# Substitutions in a nanobody against molybdopterin synthase

The site on the bacterial molybdopterin synthase catalytic subunit poses a mixed chemical problem. Aromatic and aliphatic side chains lie among lysines and glutamates, so a binder has to cover nonpolar surface while accommodating charges and exposed backbone. All structures and binding effects described here are computed, and none has been measured.

Target sequence: MFKITTEPIDVQAVNDVVKRPSDGAVVTFDGIVRDNFDGRAVHSLEYEAYAEMAEKKMAEIGAEVRNKFAVGEIAMVHRLGALGIGESSIVIAVAAPHRHAAFEACAYAMDRVKEEVPIWKKEFFDDGDAHWVNQN

Starting nanobody: QVKLEESGGGLVQAGGSLRLSCAASGRTSSINAVGWFRQTPGKERELVAAIIISDGETHYADSVKGRFTISRDNAKSTVYLQMNSLKPEDTAVYYCAAKLRGTFDSYWGPGTQVTVSS

Predicted starting complex, target first:
Amino acid sequence: MFKITTEPIDVQAVNDVVKRPSDGAVVTFDGIVRDNFDGRAVHSLEYEAYAEMAEKKMAEIGAEVRNKFAVGEIAMVHRLGALGIGESSIVIAVAAPHRHAAFEACAYAMDRVKEEVPIWKKEFFDDGDAHWVNQN
Amino acid sequence: QVKLEESGGGLVQAGGSLRLSCAASGRTSSINAVGWFRQTPGKERELVAAIIISDGETHYADSVKGRFTISRDNAKSTVYLQMNSLKPEDTAVYYCAAKLRGTFDSYWGPGTQVTVSS
């Protein structure tokens, strides 16, 4: 499962889709919206992408992870649109026979998503100001 | 890190053309993708065109397909939006945004106004 959605992510459903009887561990990364960025209080975030571009890149990463690590299934779901504090923006679940490979694969997958997947983020601050993230 | 600046906006009659430029400076080699967004007051922002820098793959909103073309000049670290057959509903502030490798952080330009008179 490699999905872009505009709906709230069902974290348990993502976790459940990777479970198999042959595996002894599932590692889940739940990327959530924080209440701050660069010392400023954040009210909400907005994520935008073309779903086809993003899903293709996530599927390629999933294949890479299954080739590189001793793991079973991997799933990745990223939410688009406006998100409030504490909502899940990305969920990655990795199942494996043994926990060590599941931990390593999940961390690697998240790093690769940040490397390759074309998703744009905009932050909305409590002072009423709205910036697309980072004017360095 | 990365700074973006749009140019090429202005006033144009319906049926006309404009070419927007998005010039990037700083650590431009880490840019993975560039998108053009537009926003009309009182409406949600729309992603109208995107390009993957490494392979040149492009996508367009249905509202602009066949009329707008996104392109890149990697030597100048510049991405363009050619807008043809402009309509009054294309009137908006246009923003370019860069997605960097290794982060979800995005860098945005200040925007350029495009006004299409009927």

Numbering is sequential along each chain and follows no antibody scheme. Substitutions are always in the nanobody, and each round is compared with the best design so far.

## Round 1: N32L, I52Y and D55S

Together, these substitutions have a positive predicted effect, and all are carried forward. In CDR1, N32 hydrogen-bonds to the backbone of target E116, whereas L32 packs against that residue. In CDR2, Y52 keeps the contacts of I52 with target M53 and P118 and also reaches target K57. D55 only grazes K57, and S55 has no stable partner. This round alone cannot apportion the gain.

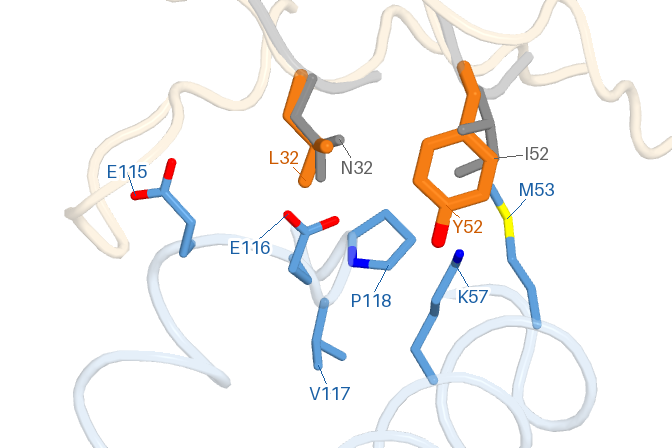
I52Y and N32L near target M53, K57, E116 and P118, with old side chains gray, new ones orange and target residues blue. Only one of the repeated predictions is pictured each time, with dashes for its possible hydrogen bonds; a bond that most other predictions lack is treated as absent in the text.

## Round 2: Y52L

Predicted affinity is much higher with Y52L, which is retained. Leucine gives up target K57 but still packs on M53 and P118. Meanwhile, nanobody L32 gains contact with target V117, and nanobody A50 with target W120. A compact aliphatic side chain probably suits this nonpolar patch better than a phenol ring, letting its neighbours settle closer.

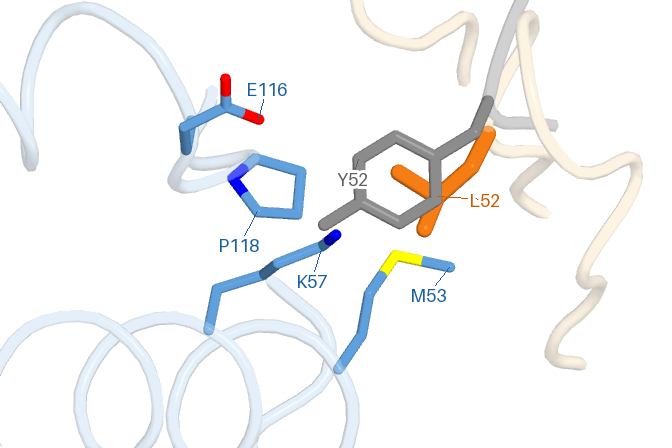
Y52L with target M53, K57, E116 and P118.

## Round 3: A33Q

The modelled interface deteriorates sharply with A33Q. In CDR1, A33 rests on target W120. Glutamine keeps that contact and adds target P118, but nanobody A97 and K99 no longer pack on W120. The longer side chain appears to crowd CDR3 away from the tryptophan, and alanine stays.

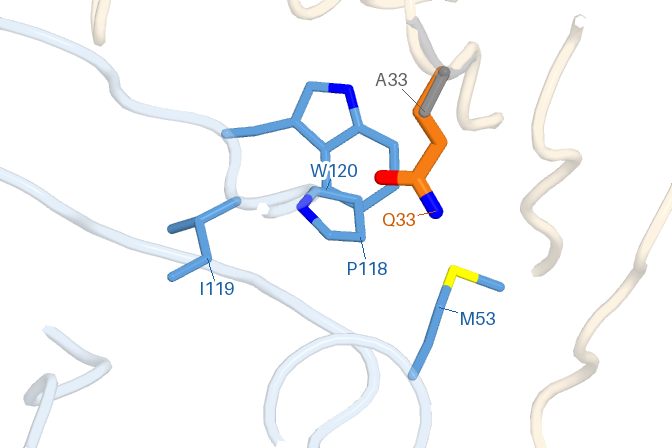
A33Q with target M53, P118, I119 and W120.

## Round 4: S55D

Restoring aspartate with S55D leaves predicted affinity essentially unchanged, so serine remains. Neither residue holds a steady contact from this CDR2 position, although nanobody H59 picks up target E52. The result suggests that D55S contributes little to the gain in round 1.

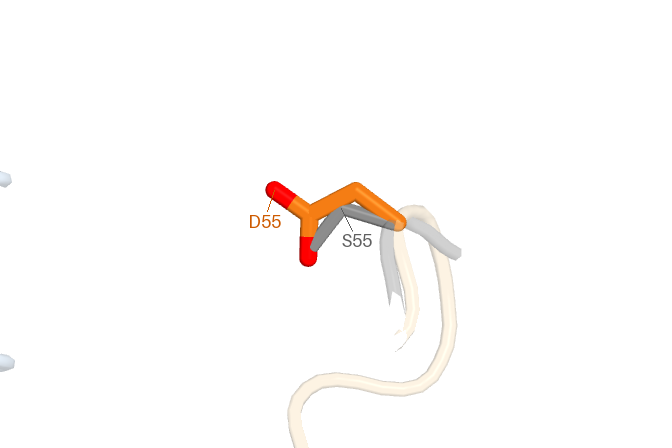
S55D, with no target residue close enough to be drawn.

## Round 5: H59Y

H59Y has a negative predicted effect and is dropped. Both rings pack on target Y50 and M53 from CDR2. With tyrosine, nanobody E57 loses its salt bridge to target K56, while nanobody R101 gains one to target E115. The larger ring may shift CDR2, but this exchange of contacts does not clearly explain the decline.

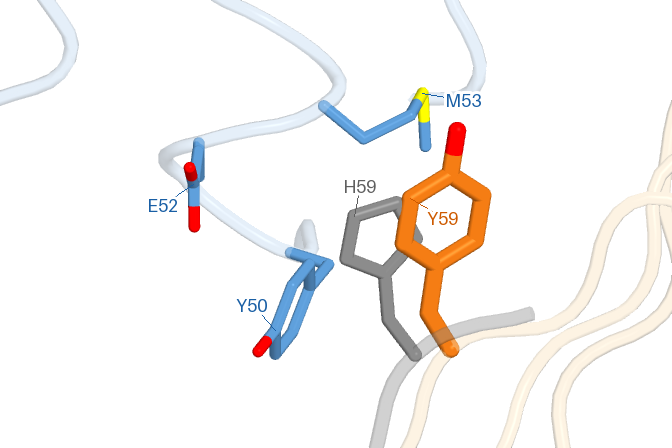
H59Y with target Y50, E52 and M53.

## Round 6: A33L

With A33L, predicted affinity is much lower, and alanine is again kept. Leucine adds target P118 to the existing W120 contact, and nanobody T58 gains a backbone hydrogen bond to target Y50. However, nanobody L32 loses target V117 and P118, and nanobody L47 loses target A49. Since polar and nonpolar replacements both fare badly, size is the likely constraint.

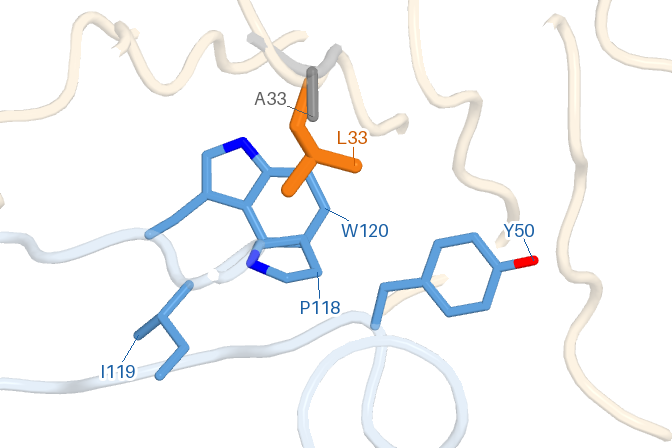
A33L with target Y50, P118, I119 and W120.

## Round 7: F104M

The modelled interface improves with F104M, which joins the best design so far. In CDR3, F104 packs on target M110, V113 and K114, while methionine keeps only M110 and K114. The contacts alone do not account for the gain, though a flexible nonpolar chain may fit against this helix more easily than a rigid ring.

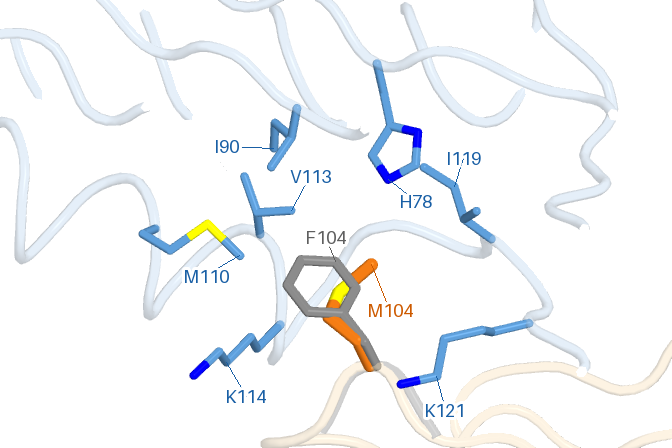
F104M amid target residues including M110, V113 and K114.

## Round 8: L32S

L32S lowers predicted affinity, so leucine stays. L32 packs on target E116 and V117, whereas serine merely brushes target E115. Nanobody R101 also loses its hydrogen bond to the E115 backbone. Nonpolar bulk at position 32 seems to support both CDR1 and the nearby CDR3, consistent with N32L contributing in round 1.

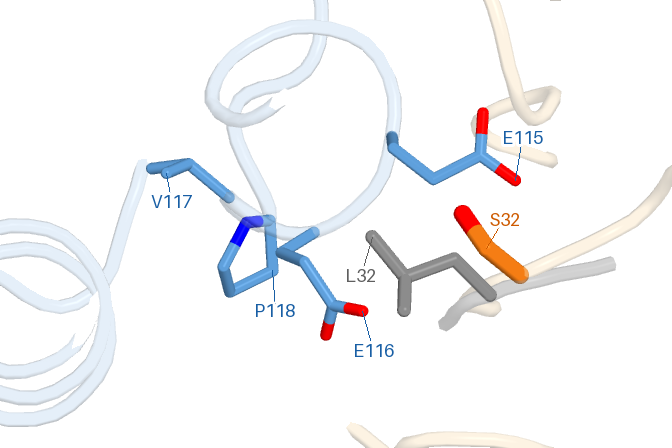
L32S with target E115, E116, V117 and P118.

## Round 9: K99F

The predicted effect of K99F is strongly negative, and it is discarded. In CDR3, K99 packs on target W120 and hydrogen-bonds to the backbone of target K114. The variant cannot be placed on the target with confidence, so its contacts are unknown. A broad aromatic ring may not fit beside the tryptophan.

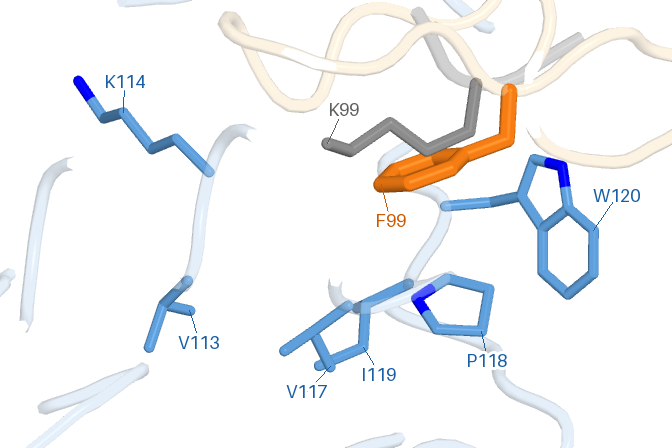
K99F with nearby target residues including K114, I119 and W120.

## Round 10: S106Y

Predicted affinity falls steeply with S106Y, and serine is kept. This small CDR3 residue lies against target W120 and hydrogen-bonds to the backbone of target K121. The tyrosine variant yields no reliable binding geometry. Its bulk plausibly prevents such a close approach to the target strand.

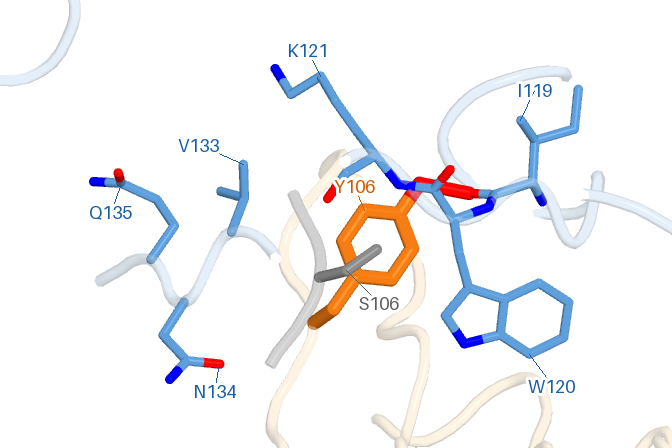
S106Y with nearby target residues including W120, K121 and N134.

## Round 11: L32E, H59L and K99T

The modelled interface deteriorates severely with this combination, and none of it is adopted. Beforehand, L32 packs on target E116 and V117, H59 on target Y50, E52 and M53, and K99 engages target W120 and the K114 backbone. Afterwards, the position of the nanobody is uncertain. Glutamate at 32 could be repelled by target E115 and E116, but no single substitution can be blamed.

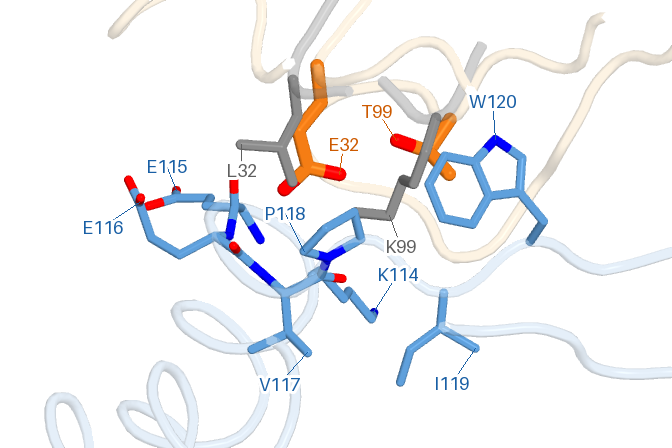
L32E and K99T with nearby target residues including K114, E116 and W120.

## Round 12: G35N

G35N has a large negative predicted effect, so glycine remains. G35, in CDR1, makes only glancing contact with target W120. Asparagine packs on target Y50 and W120 and hydrogen-bonds to Y50. In exchange, nanobody L47 loses its W120 packing and its backbone hydrogen bond to Y50, and nanobody A50 loses target M53. The added side chain seems to occupy space that the target's rings need.

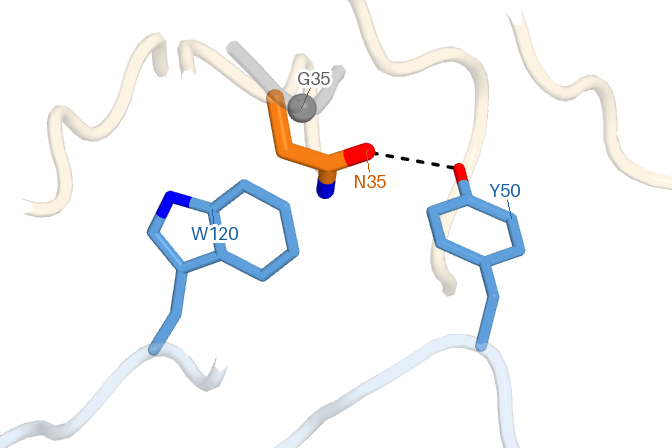
G35N with target Y50 and W120.

## Round 13: R101G

Predicted affinity is lower with R101G, which is set aside. In CDR3, R101 packs on target E115, hydrogen-bonds to its backbone and forms a salt bridge with target E116. Glycine only skims target K114 and E115, and nanobody G102 loses its backbone hydrogen bond to E115. A long, positive side chain probably anchors the loop at this acidic helix end.

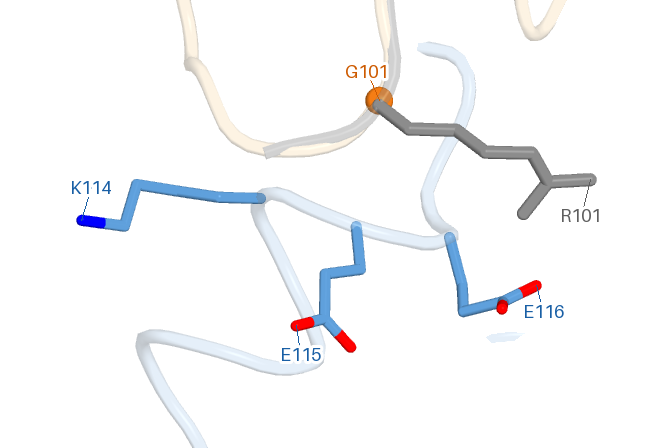
R101G with target K114, E115 and E116.

## Round 14: L52I

L52I has a negligible predicted effect, and leucine is retained. Both isomers pack on target M53 and P118, so branching appears to matter little. Because isoleucine is the starting residue, the gain in round 2 probably reflects removal of tyrosine more than any special fit of leucine.

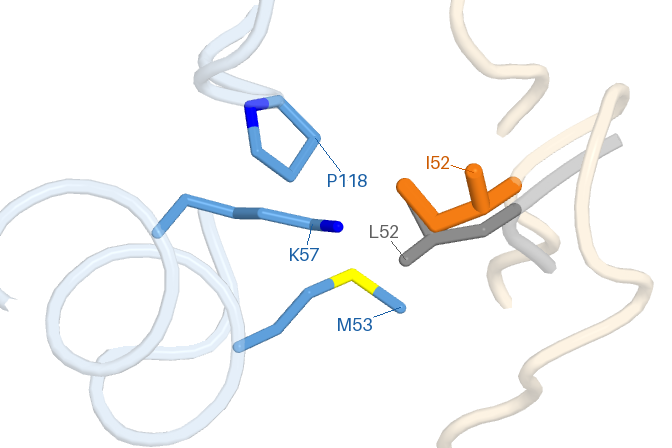
L52I with target M53, K57 and P118.

## Round 15: K99P

The modelled interface is about as good with K99P, and lysine stays. Proline gives up the hydrogen bond to the target K114 backbone but packs on target I119 and W120. Nanobody A50, R101 and S106 lose packing on target M53, E115 and W120, respectively. Neither the charge nor the hydrogen bond of lysine seems essential, which favors shape as the explanation for round 9.

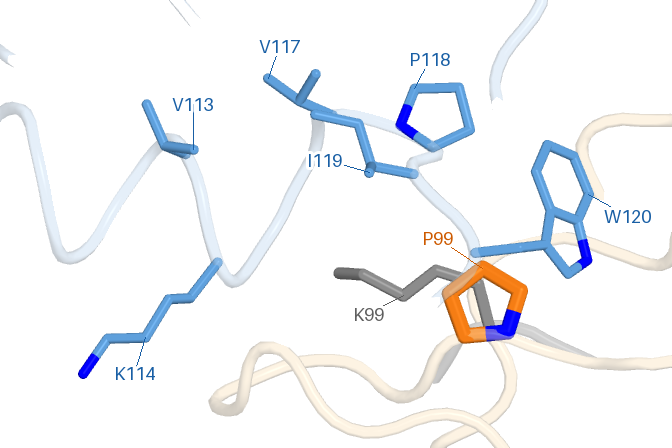
K99P with nearby target residues including K114, I119 and W120.

## The best design overall

The design from round 7 is the best overall, differing from the start by N32L, I52L, D55S and F104M. Its predicted affinity is much higher than that of the starting nanobody, and its interface is modelled with confidence.

Final sequence: QVKLEESGGGLVQAGGSLRLSCAASGRTSSILAVGWFRQTPGKERELVAAILISSGETHYADSVKGRFTISRDNAKSTVYLQMNSLKPEDTAVYYCAAKLRGTMDSYWGPGTQVTVSS

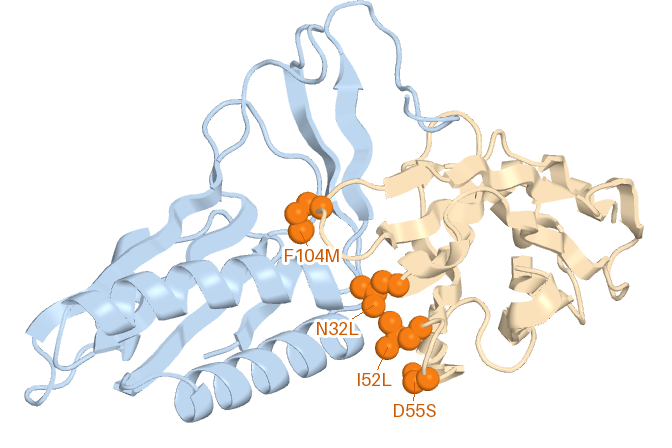
The whole final complex, with the target pale blue, the nanobody pale orange and side chains that differ from the start as orange spheres.

## What the target wants from a binder

The modelled interface centers on target W120 and Y50. Nanobody A33, F37, L47, A50, K99 and S106 surround the tryptophan, while the backbone at nanobody positions 47 to 49 and 61 hydrogen-bonds to the tyrosine. Near these rings, the predictions favor small residues: alanine at 33, glycine at 35 and serine at 106. Nanobody position 99 accepts lysine or proline, but phenylalanine is disfavored.

Further out, the predictions favor moderate nonpolar side chains: leucine at 32 against target E116 and V117, leucine or isoleucine at 52 against target M53 and P118, and methionine at 104 against target M110 and K114. They also favor keeping nanobody R101 beside the target's glutamates and H59 against target Y50, while position 55 tolerates serine or aspartate.

The main thing to avoid is extra bulk around target W120, along with aromatic replacements at nanobody positions 52 and 59 and the tested truncations at 32 and 101. In these models, a side chain that adds a contact can still lower predicted affinity when its neighbours lose theirs.